# Tuning a minibinder against ribonuclease VapC

The starting design was a helical minibinder of 89 residues, and it had no reliably modelled position on its target, ribonuclease VapC. All structures and changes in binding here were computed, not measured.

Target sequence: MTRPIIDASVALNWFLSSEHTPASLALLETEHIRAPDILTAEVRGVLRSLASTGDISTVVLSAMERRLGLLAIETLPSDPHLKEAYRLAQILSEPIYSCIYLALAMATDAPLVTSDRRFYSAVRRVGATGGQVRFVGEEV

Starting binder: SSLEKLFKILLNPEDFLDVVLEVIDEKKERDGDDDDIDDDELDRLVDEFVDAWKDYYEKFAEENGLDEDELESKEDMKEEFKEKIYEER

Structure prediction before any mutation:
Amino acid sequence: MTRPIIDASVALNWFLSSEHTPASLALLETEHIRAPDILTAEVRGVLRSLASTGDISTVVLSAMERRLGLLAIETLPSDPHLKEAYRLAQILSEPIYSCIYLALAMATDAPLVTSDRRFYSAVRRVGATGGQVRFVGEEV
Amino acid sequence: SSLEKLFKILLNPEDFLDVVLEVIDEKKERDGDDDDIDDDELDRLVDEFVDAWKDYYEKFAEENGLDEDELESKEDMKEEFKEKIYEER
């Protein structure tokens, strides 16, 4: 088992239908997945934004938030990785919060699995980081 | 199919039952009222949850090619939720 790190894009596919939902659900069933402790806040922020615009009901939002809190996702502290995340953000020209996931994956020698094609491509273009990221459902 | 099984694990209607119970508990705490929710308000809340859940699940199933024929009827879900909520009160 590789114990992959996931980001919010993968977790959101569990609740918001996309072409990557089947692969994201399969990952949850077949892997011991991990994430930095900021994952829940990021996912809830997106879901609450959708509820505020009426894209999902507040009832559905409440169910999604409760299920997210009940999933067996191993969470790891983000704080130890903030300095490396800042450095990666500069190298990649990507947001610091996205780079926290990558920094954790590198520190734990685990793949980062994402469904964010733009971020995936940015990380793949840099030789030092390109081997660390996988796109959900795709072979490396 | 395995895919349908996965979706039912994450879109489990019992999670909605837990949400309904939590909404009822939060309303009691916020209002400072020890009185139980009246039957008409409970019925409305359950209808709202079940309608939202069925609309979401049916859309999700259609978009992902899942078999909608095996979905529990809205009326059966409403009756089941009301029965379980009364058991918890």

At each step, a script changed the best design so far, called the reference. Changes always name binder residues.

## Step 1: I9P + D15Y

With I9P + D15Y applied, predicted binding stayed about flat. Proline tends to disrupt helices, and tyrosine removed a charge from helix 2, but neither design docked convincingly enough to show the consequences. The start remained the reference.

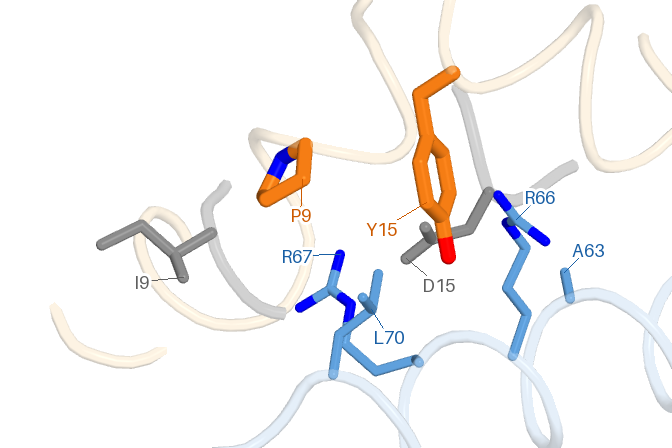
I9P + D15Y near target A63, R66, R67 and L70, designs overlaid, with old side chains gray, new ones orange and target residues blue. These views use one predicted model apiece and draw its polar contacts as dashes; the text counts only contacts that most of the models share.

## Step 2: D15Q

For predicted binding, D15Q was detrimental. Glutamine kept this helix 2 position polar but removed its negative charge. That charge may have mattered, though there was no trustworthy pose to show how.

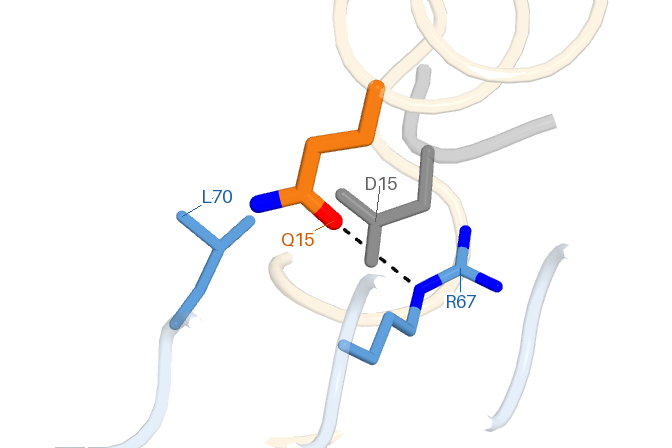
D15Q with target R67 and L70.

## Step 3: L10R + E48D

L10R + E48D came back with predicted affinity about level. Helix 1 traded a hydrophobic side chain for a positive one, and an acid in helix 3 was shortened. The binder's placement remained uncertain.

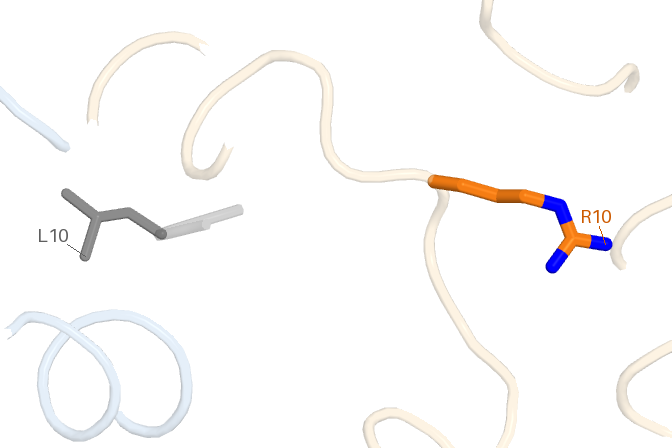
L10R, designs overlaid, with no target residue near enough to draw.

## Step 4: D15Q + F60S

With D15Q + F60S installed, the design was predicted to be an inferior binder. Helix 3 lost an aromatic ring, but D15Q had already hurt alone, so F60S could not be singled out. No dependable pose emerged.

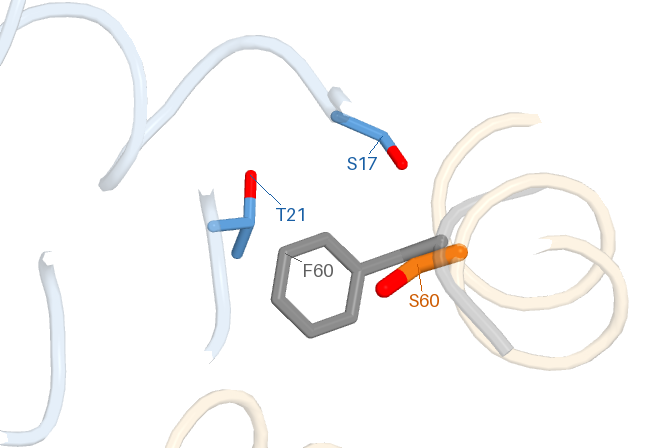
F60S with target S17 and T21, designs overlaid.

## Step 5: L3A + F49H

After L3A + F49H, predicted affinity was roughly maintained. The model did now place the binder: its A3, in helix 1, grazed target L25 and E29, while its H49, in helix 3, rested against target V59. Without a clear gain, the pair was dropped.

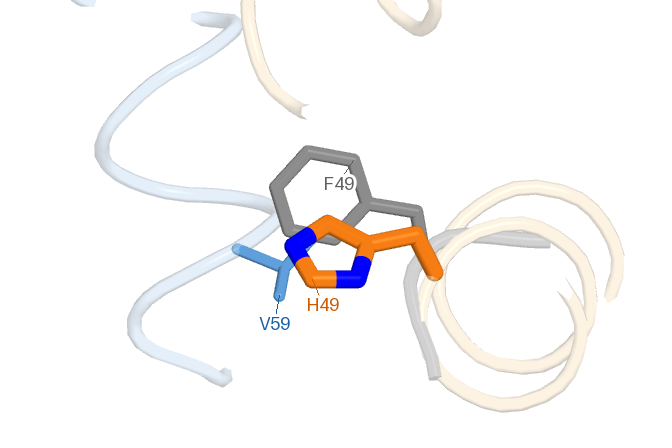
F49H beside target V59.

## Step 6: L10Y

Against the reference, L10Y was judged about equivalent in predicted binding. A larger, aromatic side chain in helix 1 left the docking unresolved, as arginine had.

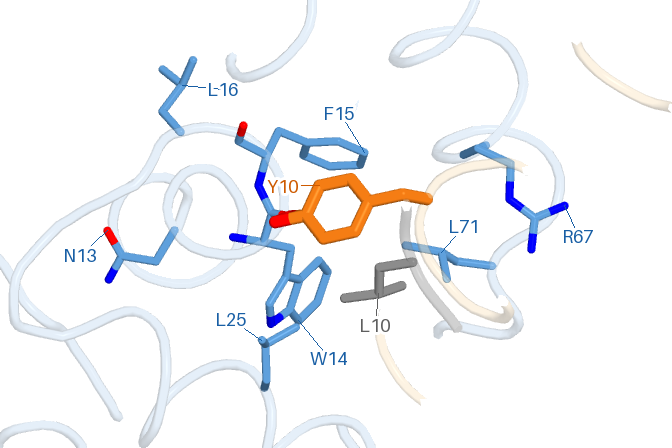
L10Y with target residues including W14, F15, L25, R67 and L71.

## Step 7: F49Y

When F49Y was applied, predicted binding went up, and the variant became the reference. The previously unplaced binder settled with its Y49 against target V59. An aromatic ring suits valine's hydrophobic surface, but phenylalanine has one too, and the added hydroxyl showed no hydrogen bond to the target. The contacts therefore left the gain unexplained.

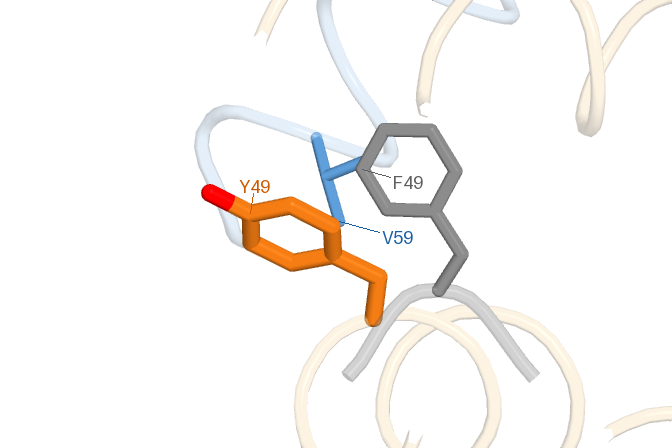
F49Y beside target V59.

## Step 8: I9Y + Y49F

As far as predicted binding went, I9Y + Y49F was harmful. In the reference, binder I9 made a backbone hydrogen bond to target R67, and binder Y49 met target V59. The variant had no reliable pose. Undoing the previous gain was a plausible cause, though I9Y may have contributed.

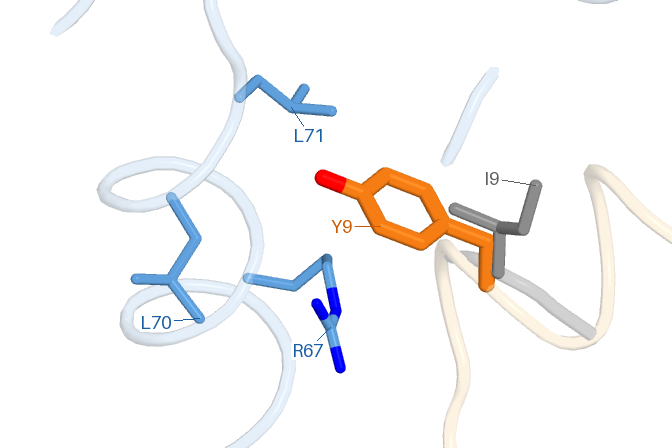
I9Y with target R67, L70 and L71.

## Step 9: L6Y + D15G + E22Y

L6Y + D15G + E22Y came back with predicted affinity down. Binder L6 had lain against target L25 and E29, binder D15 had formed a salt bridge with target R67, and binder E22 had skimmed target R66. The pose became uncertain. Removing two acids near arginines, or putting flexible glycine in a helix, could have been responsible.

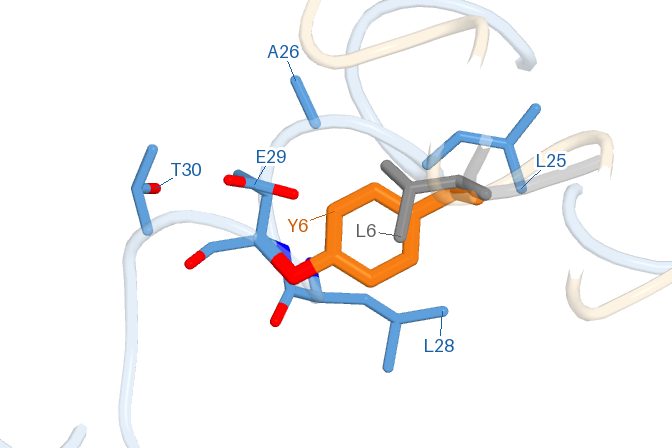
L6Y with target L25, A26, L28, E29 and T30.

## Step 10: S2N + Y49F

Carrying S2N + Y49F, the design was expected to bind more weakly. Binder S2 had hydrogen-bonded to target E29, and binder Y49 had leaned on target V59, but the variant could not be placed with confidence. Both returns to F49 had now fared poorly, supporting tyrosine there, although neither was made alone.

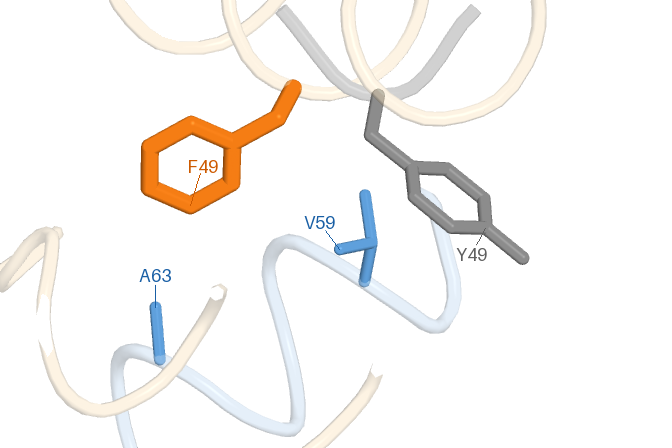
Y49F with target V59 and A63, designs overlaid.

## Step 11: D15Y + N64E

After D15Y + N64E, predicted affinity worsened sharply. Tyrosine could not replace binder D15's salt bridge to target R67. In helix 3, binder N64 had hydrogen-bonded to target S17 and touched target T21, and glutamate lacks its amide donor. Either change might have cost the design its defined pose.

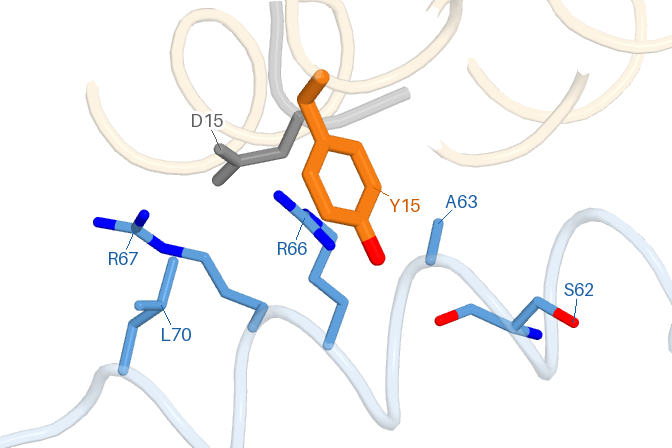
D15Y with target S62, A63, R66, R67 and L70, designs overlaid.

## Step 12: D15N + F60Y + N64A

The D15N + F60Y + N64A variant was judged far worse in predicted binding, and its docking was unresolved. Asparagine neutralized the partner of target R67, and alanine removed the amide that bonded to target S17. Binder F60, which had nestled against target W14, F15, S17 and T21, gained a hydroxyl. The three effects could not be separated.

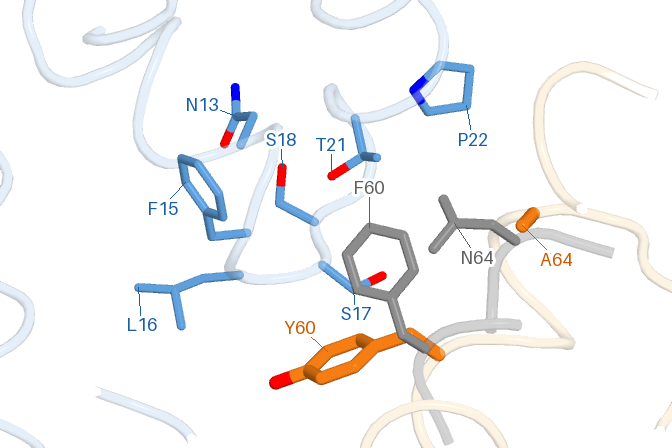
F60Y + N64A with target residues including F15, L16, S17 and T21, designs overlaid.

## Step 13: L10I + L11F

With L10I + L11F applied, predicted binding rose greatly, giving a new reference. Binder L10 had touched target W14, L25, L28, R67 and L71, with a backbone hydrogen bond to R67. Isoleucine kept W14, L25 and L71, gave up the rest and added target F15. In the adjoining loop, binder L11 had brushed target R67, whereas F11 lightly met target W14 and F15.

Elsewhere, binder Y56 gained contact with target I56, and binder F60 with target L16. The pair probably seated the binder better on this hydrophobic surface, though neither change was tested alone.

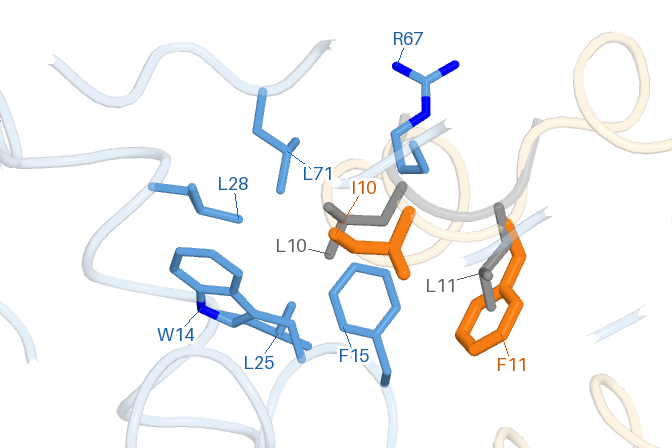
L10I + L11F with target W14, F15, L25, L28, R67 and L71.

## Step 14: D18H + A52Q

For predicted binding, D18H + A52Q was beneficial, and both were kept. Binder A52, in helix 3, had only grazed target S57, V59 and V60. The longer glutamine pressed against S57 and V59 and hydrogen-bonded to S57. In helix 2, binder H18 stayed against target R66 but replaced a salt bridge with a hydrogen bond, and binder E22 also lost its bridge to R66. Glutamine's reach may have outweighed those losses.

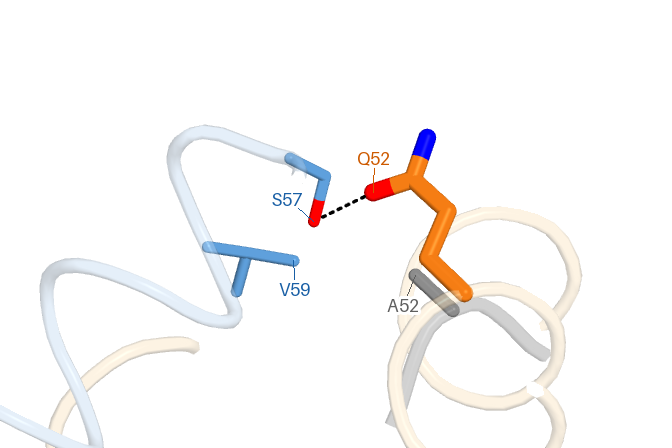
A52Q with target S57 and V59.

## Step 15: N12D + N64Q

N12D + N64Q came back with predicted affinity up and became the reference. In the binder's loop, N12's faint contact with target R67 became a salt bridge from D12. Binder Q64 preserved the hydrogen bond to target S17 and the contact with T21, and added a bond to the backbone of target S18. Both the new charge and the longer amide plausibly helped.

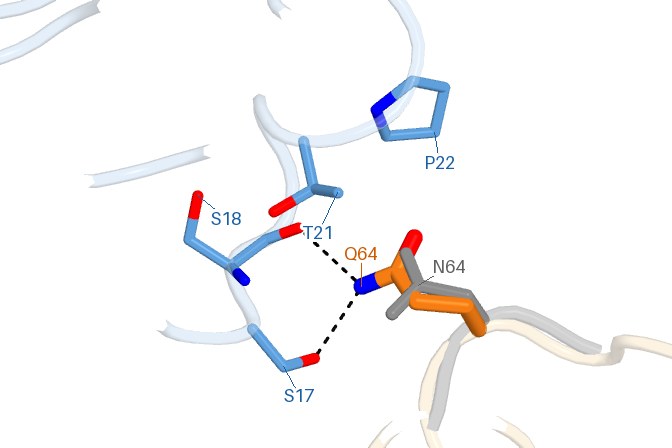
N64Q with target S17, S18, T21 and P22.

## Step 16: I9E + D31V

With I9E + D31V installed, the design was predicted to be a roughly equivalent binder. Binder E9 retained the backbone hydrogen bond to target R67 and added a salt bridge, while binder position 31 had no lasting target contact either way. Perhaps R67 already had enough acidic partners. The reference stood.

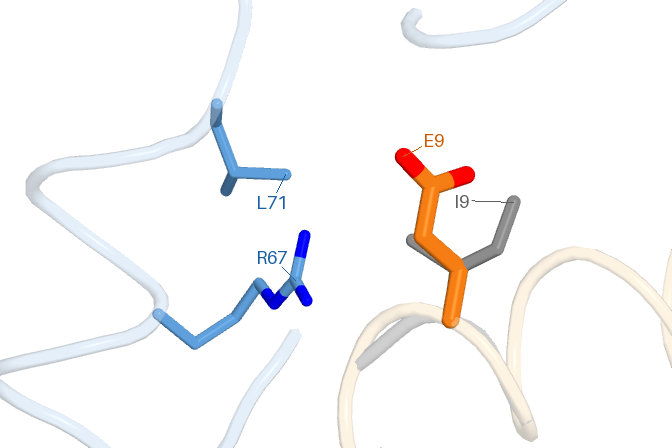
I9E with target R67 and L71.

## Step 17: F60Y + E63K

After F60Y + E63K, predicted affinity fell steeply. Binder F60 had fitted against target W14, F15, L16, S17 and T21, but tyrosine kept only S17. Binder E63 had touched and hydrogen-bonded to S17, whereas lysine found no stable partner. Binder F16 gained contact with target A63, and binder Q52 stopped packing against target S57.

The hydroxyl may have been a poor fit for this largely hydrophobic spot, consistent with step 12, but the charge reversal could also have been responsible.

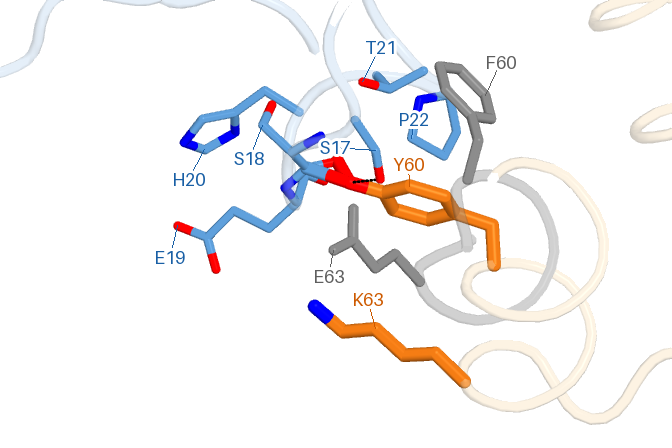
F60Y + E63K with target residues including S17, S18 and T21, designs overlaid.

## Step 18: F16L + H18E + E63D

The F16L + H18E + E63D variant was judged better in predicted binding and was kept. Yet each position lost something: binder L16 only skimmed target V59, binder E18 touched target R66 without histidine's hydrogen bond, and binder D63 merely brushed target S17.

Binder I9 gained packing with target L28 but lost its backbone bond to R67, and binder D15 gained contact with target A63. Binder V19 left A63, and binder Q52 lost packing against target S57. An acid near R66 might have helped, but the contacts did not clearly explain the gain.

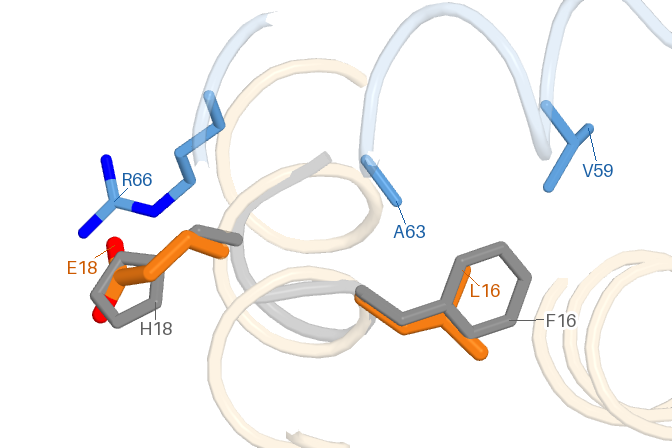
F16L + H18E with target V59, A63 and R66.

## What this target wants

The best design came from step 18, with a confidently modelled interface and predicted binding far better than the start. It carried L10I + L11F + N12D + F16L + D18E + F49Y + A52Q + E63D + N64Q.

Final binder: SSLEKLFKIIFDPEDLLEVVLEVIDEKKERDGDDDDIDDDELDRLVDEYVDQWKDYYEKFAEDQGLDEDELESKEDMKEEFKEKIYEER

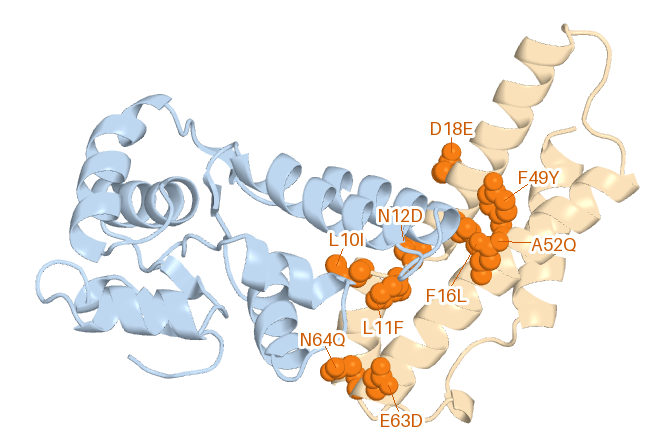
The final complex, with the target pale blue, the binder pale orange and side chains that differ from the start as orange spheres.

The predictions favored hydrophobic side chains at binder L6, F7, I9, I10 and F11, together covering target W14, F15, L25, L28 and L71. Beside them, they favored acids facing the target's arginines: binder D12 paired with R67, and binder D15 with both R66 and R67.

Along helix 3, they favored aromatic rings and long amides. Binder Y49 met target V59, and binder F60 lay against target F15, L16, S17 and T21. Binder Y56 touched target I56, V60 and M64 and bonded to the backbone of target F15. Binder Q52 hydrogen-bonded to target S57, and binder Q64 to target S17 and S18.

The predictions argued against neutralizing binder D15, restoring F49, replacing F60, putting lysine at 63 or removing the amide at 64, although most of that evidence came from combined changes. A further salt bridge to target R67 came with no clear predicted benefit.